# Design review: a minibinder against a LytTR-type domain

A phenylalanine on a β-strand marks the site on this target, an HTH LytTR-type domain-containing protein from a Bacteroidota bacterium. The binder is a helical protein of 93 residues. All structures and binding outcomes here are computer predictions, not measurements.

Target sequence: MTPQPNYFGNLAPKFNNSLRSSNFSDSRNPMGGLKNYVVLKSFKEGAVVIPYDRIVRIEAAKSYSMFYFADGQRFFSSHNLSYHTKQLDNRFFQRIHKSHIINLTQVKEVLNDKVKKVILQDGSLIEVSRRKASGFLRMFRLLSASLA

Starting binder: SESESESEVSEEERKEELAIIERLRKKLLAKAKKQGNKRAEKIVEEIYKEVIKAGEFGQMAQLLLHVLNTKDENFEERLEDLLEALKIFRKSQ

That phenylalanine is target Phe76, which meets Leu63 from binder helix 3 and Ala85, Leu86 and Phe89 from helix 4. Both helices also touch target Tyr64. Helix 3 reaches target Phe43, and glutamates on helix 1 pair with target Lys44. Each variant is built on the baseline, the best design so far, and compared with it.

## Helix 4 and the neighboring helices

Modeling suggests that, upon E13D/D81G/K91E, the binder loses much of its affinity, and no reliable pose emerges. In the baseline, binder Glu13 forms a salt bridge with target Lys44, while binder Asp81 lies against target Lys62 and Tyr64 and hydrogen-bonds to Ser63. Binder Lys91 has no stable partner. Glycine removes the Asp81 side chain and may loosen helix 4, but its share of the loss is not isolated.

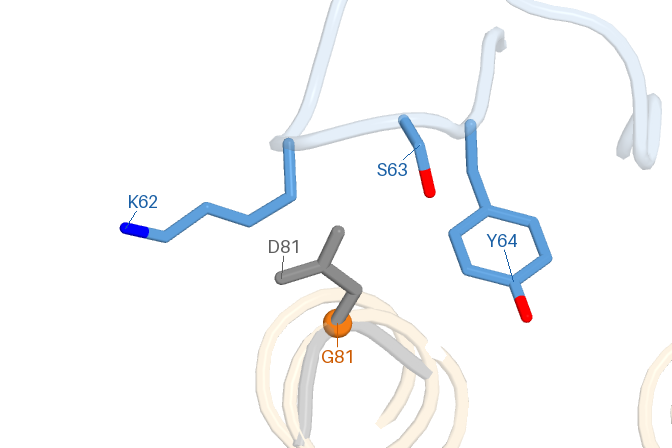
D81G is laid onto the earlier pose near target Lys62, Ser63 and Tyr64, with the old side chain gray, the new one orange and target residues blue. These views use one predicted model apiece and draw its polar contacts as dashes; the text counts only contacts that most of the models share.

The A54I change is predicted to leave affinity about the same, so it is not kept. The pose shifts, but neither alanine nor the bulkier isoleucine makes lasting target contact from this helix 2 position.

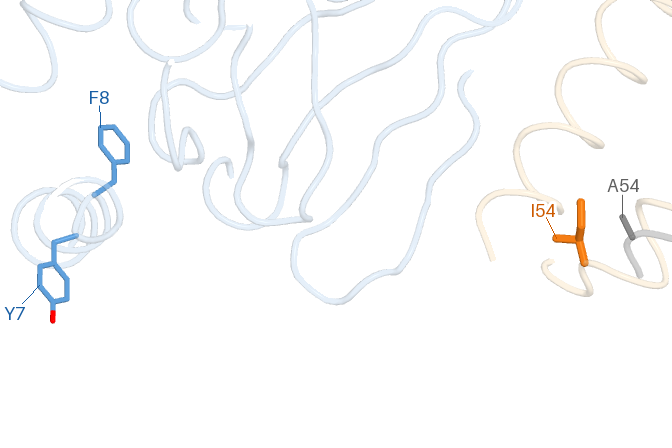
A54I is shown with target Tyr7 and Phe8.

The M60P/L63I/L82D variant is expected to bind far more weakly than the baseline, and its placement becomes uncertain. Binder Leu63 normally sits against target Tyr64, Phe76 and Ser78, and binder Leu82 against the same tyrosine. Binder Met60 has no consistent contact. A proline in helix 3, a reshaped side chain at 63 or a charge beside the aromatic ring could each be responsible.

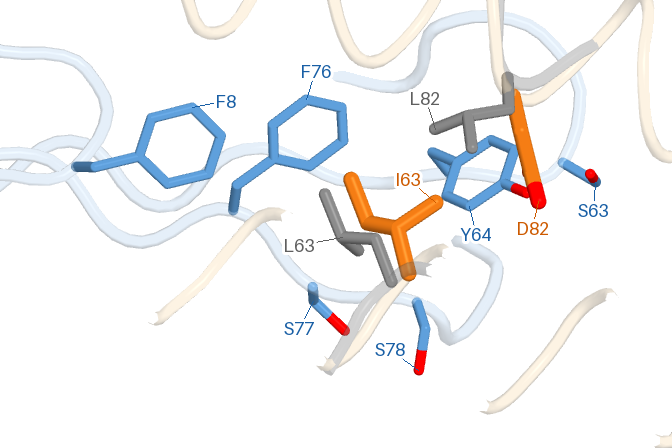
L63I and L82D are laid onto the earlier pose near target Tyr64, Phe76 and Ser78.

What is modeled next is A85N, and it appears to impair binding severely, leaving no dependable pose. Binder Ala85 fits against target Ala61, Tyr64 and Phe76. Asparagine is probably too large and too polar for that space.

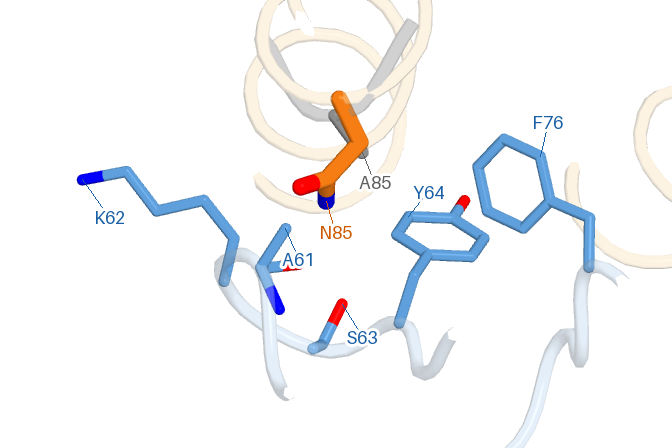
A85N is laid onto the earlier pose near target Ala61, Tyr64 and Phe76.

E56D/L86F/F89N in the binder greatly weakens predicted binding, and the complex is no longer well defined. Binder Glu56, in a loop, only grazes target Asn6 and Phe8 in the baseline, while binder Leu86 rests on target Phe76. Binder Phe89 covers target Glu59, Ala61, Met66 and Phe76, and its backbone hydrogen-bonds to Arg74. Losing that ring is a plausible cause, though the changes come together.

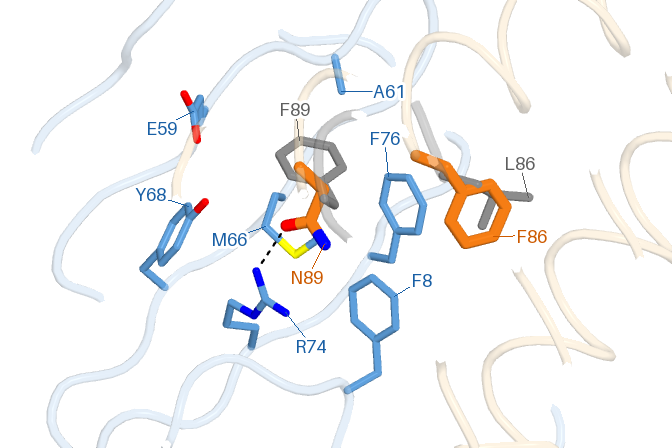
F89N and L86F are shown with target Glu59, Ala61, Met66 and Phe76.

Modeling suggests that L86A costs the binder affinity. The shorter side chain no longer reaches target Phe76, and the pose moves. Binder Met60 now meets that ring and binder Gln59 hydrogen-bonds to the backbone of target Arg74, apparently without making up for the leucine.

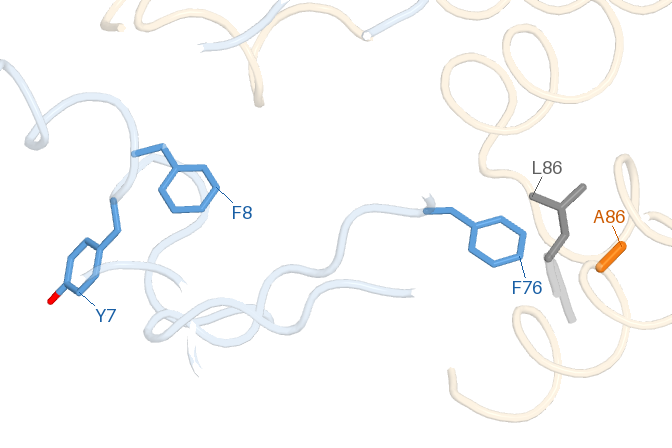
L86A is shown with target Tyr7, Phe8 and Phe76.

The K91R change spares predicted affinity without improving it, and the baseline stands. This helix 4 position keeps its positive charge and still has no regular target partner. Binder Phe89 adds a contact with target Ser65, to no evident benefit.

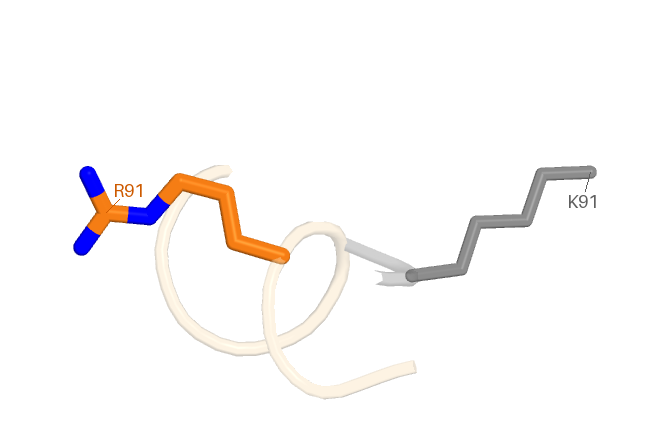
K91R is shown with the old binder laid onto the new pose.

The F89L variant is expected to bind far more weakly than the baseline, and it cannot be placed with confidence. Leucine is hydrophobic too, so the surface around target Ala61, Met66 and Phe76 seems to need the reach and flat face of a ring.

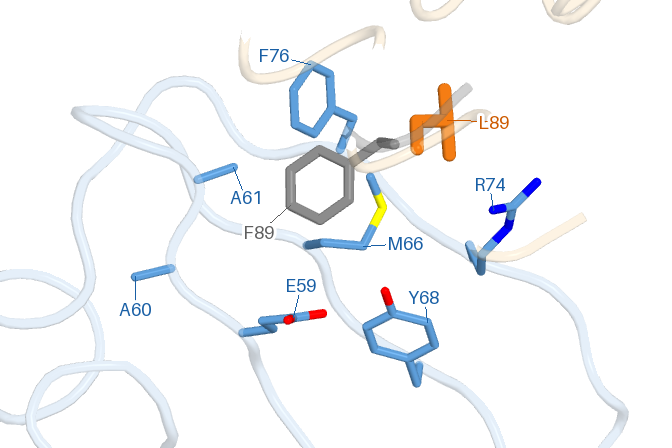
F89L is shown with target Glu59, Ala61, Met66 and Phe76.

With L63K/D81S/L86Y modeled, binding appears badly impaired, and no trustworthy pose remains. Lysine brings charge to where binder Leu63 meets target Tyr64 and Phe76. Serine removes the carboxylate beside target Ser63, and tyrosine may crowd target Phe76. Any of these could contribute.

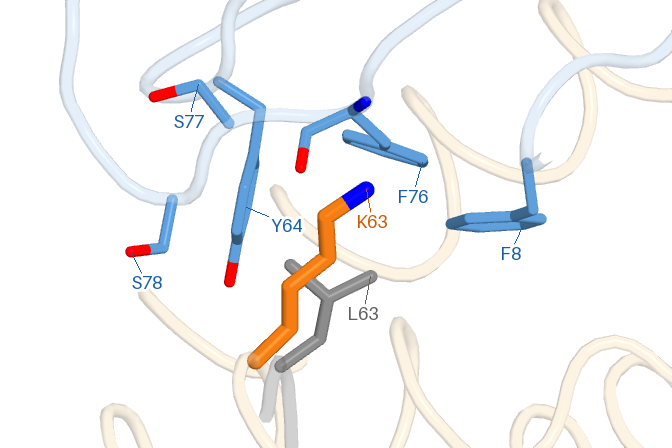
L63K is laid onto the earlier pose near target Tyr64, Phe76 and Ser78.

L82V in the binder weakens computed binding. Valine still touches target Tyr64, but the binder shifts, perhaps to accommodate the shorter, branched side chain. Its Glu13 and Glu17 lose their salt bridges to target Lys44, and its Gln59 trades contact with target Phe75 for a hydrogen bond to the Arg74 backbone. New contacts from binder Met60 to target Phe76 and binder His66 to target Tyr64 do not seem to compensate.

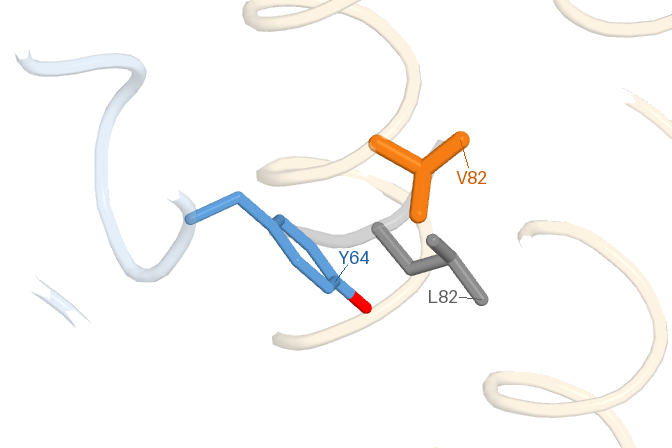
L82V is shown with target Tyr64.

## Around the target's Phe43 loop

Modeling suggests that, upon A61L, the binder loses affinity, so the starting design remains the baseline. Either side chain touches target Phe43 from helix 3, but the pose changes with leucine. Its extra bulk may push the helix out of a close fit.

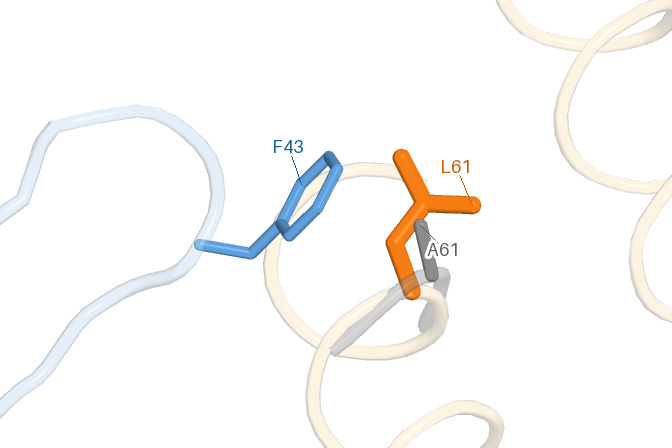
A61L is shown with target Phe43.

The L65F change boosts predicted affinity and enters the baseline. Binder Leu65, on helix 3, only brushes target Phe43, and the new phenylalanine has no persistent target contact in this variant. The contacts do not explain the gain.

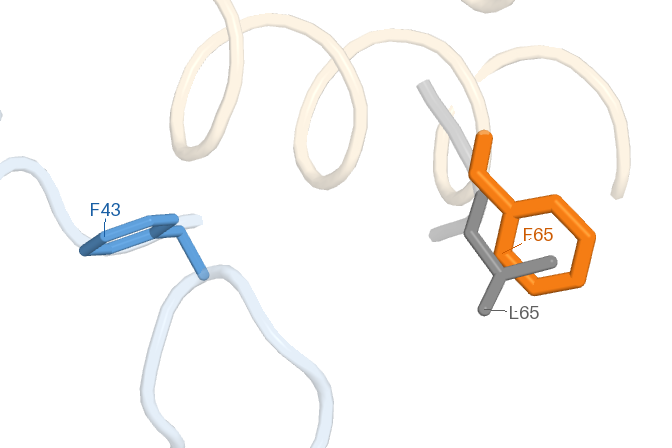
L65F is shown with target Phe43.

The E4Y/E56D/G58P variant is predicted to bind more strongly than the baseline, and all three changes are carried forward. Binder position 4, on helix 1, has no stable target contact before or after. Binder loop residue 56 moves from target Asn6 to Phe8. Where binder Gly58 skims target Phe43, Pro58 rests against target Lys44. Proline may also stiffen the start of helix 3, but no single change can take the credit.

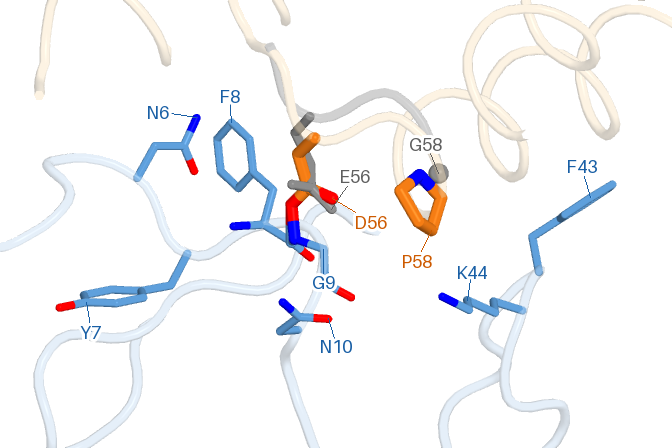
E56D and G58P are shown with target Asn6, Phe8, Phe43 and Lys44.

## The polar rim, helix 1 and the helix 3 face

What is modeled here is D81V, and it appears to impair binding sharply, with no credible pose. Binder Asp81 lies against target Lys62 and Tyr64 and hydrogen-bonds to the side chain and backbone of Ser63. Valine's side chain cannot make those bonds and suits a helix poorly. The earlier glycine and serine variants, though combined with other changes, also fit a need for the carboxylate.

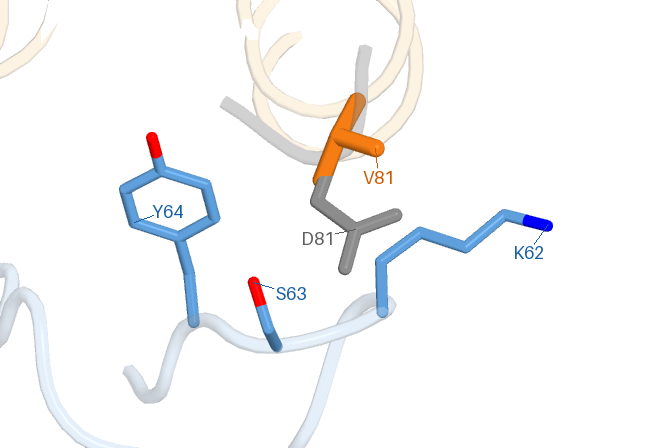
D81V is shown with target Lys62, Ser63 and Tyr64.

E8L in the binder leaves predicted binding roughly as is and is not adopted. The pose moves, but this helix 1 position holds no lasting target contact, whether charged or hydrophobic.

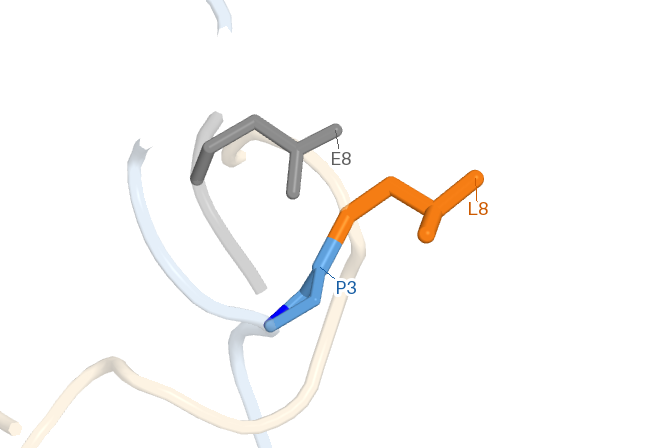
E8L is shown with target Pro3, with the old binder laid onto the new pose.

Modeling suggests that, upon H66D, the binder gains affinity, and this becomes the baseline. Binder His66, on helix 3, simply leans on target Ser78. Aspartate keeps that contact, hydrogen-bonds to the serine and forms a salt bridge with target Lys41, a charge match that probably explains the gain. Binder Arg78 also rearranges, bonding to target Tyr64 through its side chain instead of its backbone and releasing the backbone of target Ser63.

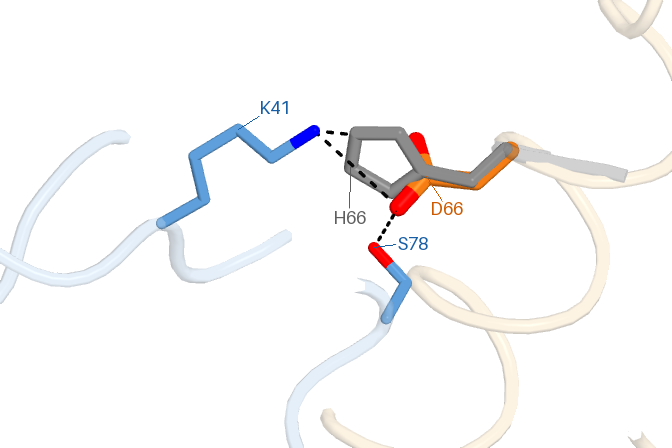
H66D is shown with target Lys41 and Ser78.

The L63A change compromises predicted affinity and is dropped. Alanine retains target Phe76 but loses Tyr64 and Ser78. As the pose shifts, binder Asp81 comes off target Tyr64, and binder Ala85 and Gln59 lose, respectively, their packing and hydrogen bond with target Phe76. Binder Glu17, Met60 and Gln62 pick up target Lys44, Phe76 and Lys41, respectively. Leucine's bulk likely keeps the surrounding interface seated.

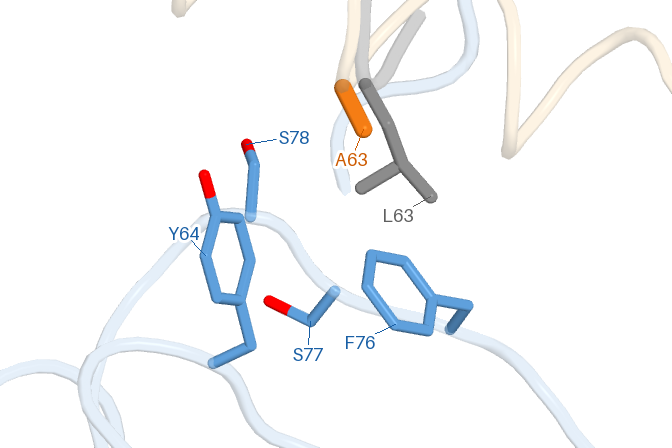
L63A is shown with target Tyr64, Phe76 and Ser78.

## The whole interface

The best design carries E4Y/E56D/G58P/L65F/H66D and is predicted to bind far better than the start. In its confidently modeled interface, binder Phe65 does contact target Phe43, as does binder Ile20.

Final binder: SESYSESEVSEEERKEELAIIERLRKKLLAKAKKQGNKRAEKIVEEIYKEVIKAGDFPQMAQLLFDVLNTKDENFEERLEDLLEALKIFRKSQ

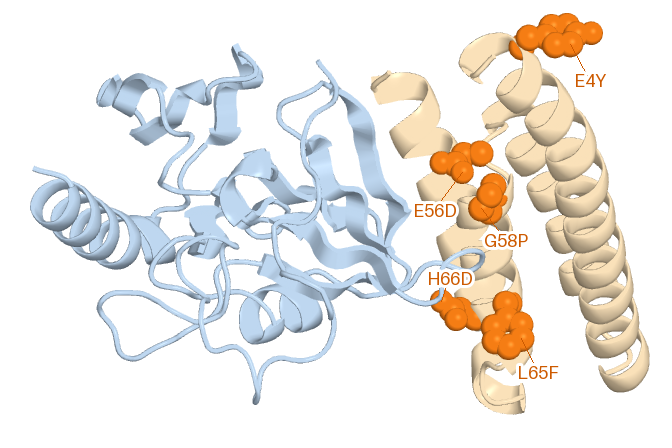
The final complex shows the target in pale blue and the binder in pale orange, with side chains that differ from the start as orange spheres.

The predictions favor a closely fitted hydrophobic face over target Tyr64 and Phe76: leucines at binder positions 63, 82 and 86, a small alanine at 85 and an aromatic ring at 89. At the rim, they favor binder Asp81 for target Ser63 and binder Asp66 for target Lys41 and Ser78. Near target Phe43 and Lys44, they favor a small residue at binder position 61 and phenylalanine at 65, while Pro58 is supported only together with Tyr4 and Asp56.

They argue against shortening those leucines, enlarging binder Ala61 or Ala85, or giving up the Phe89 ring or Asp81 carboxylate. The changes tried at binder positions 8, 54 and 91, which lack stable target contacts, offer no predicted benefit.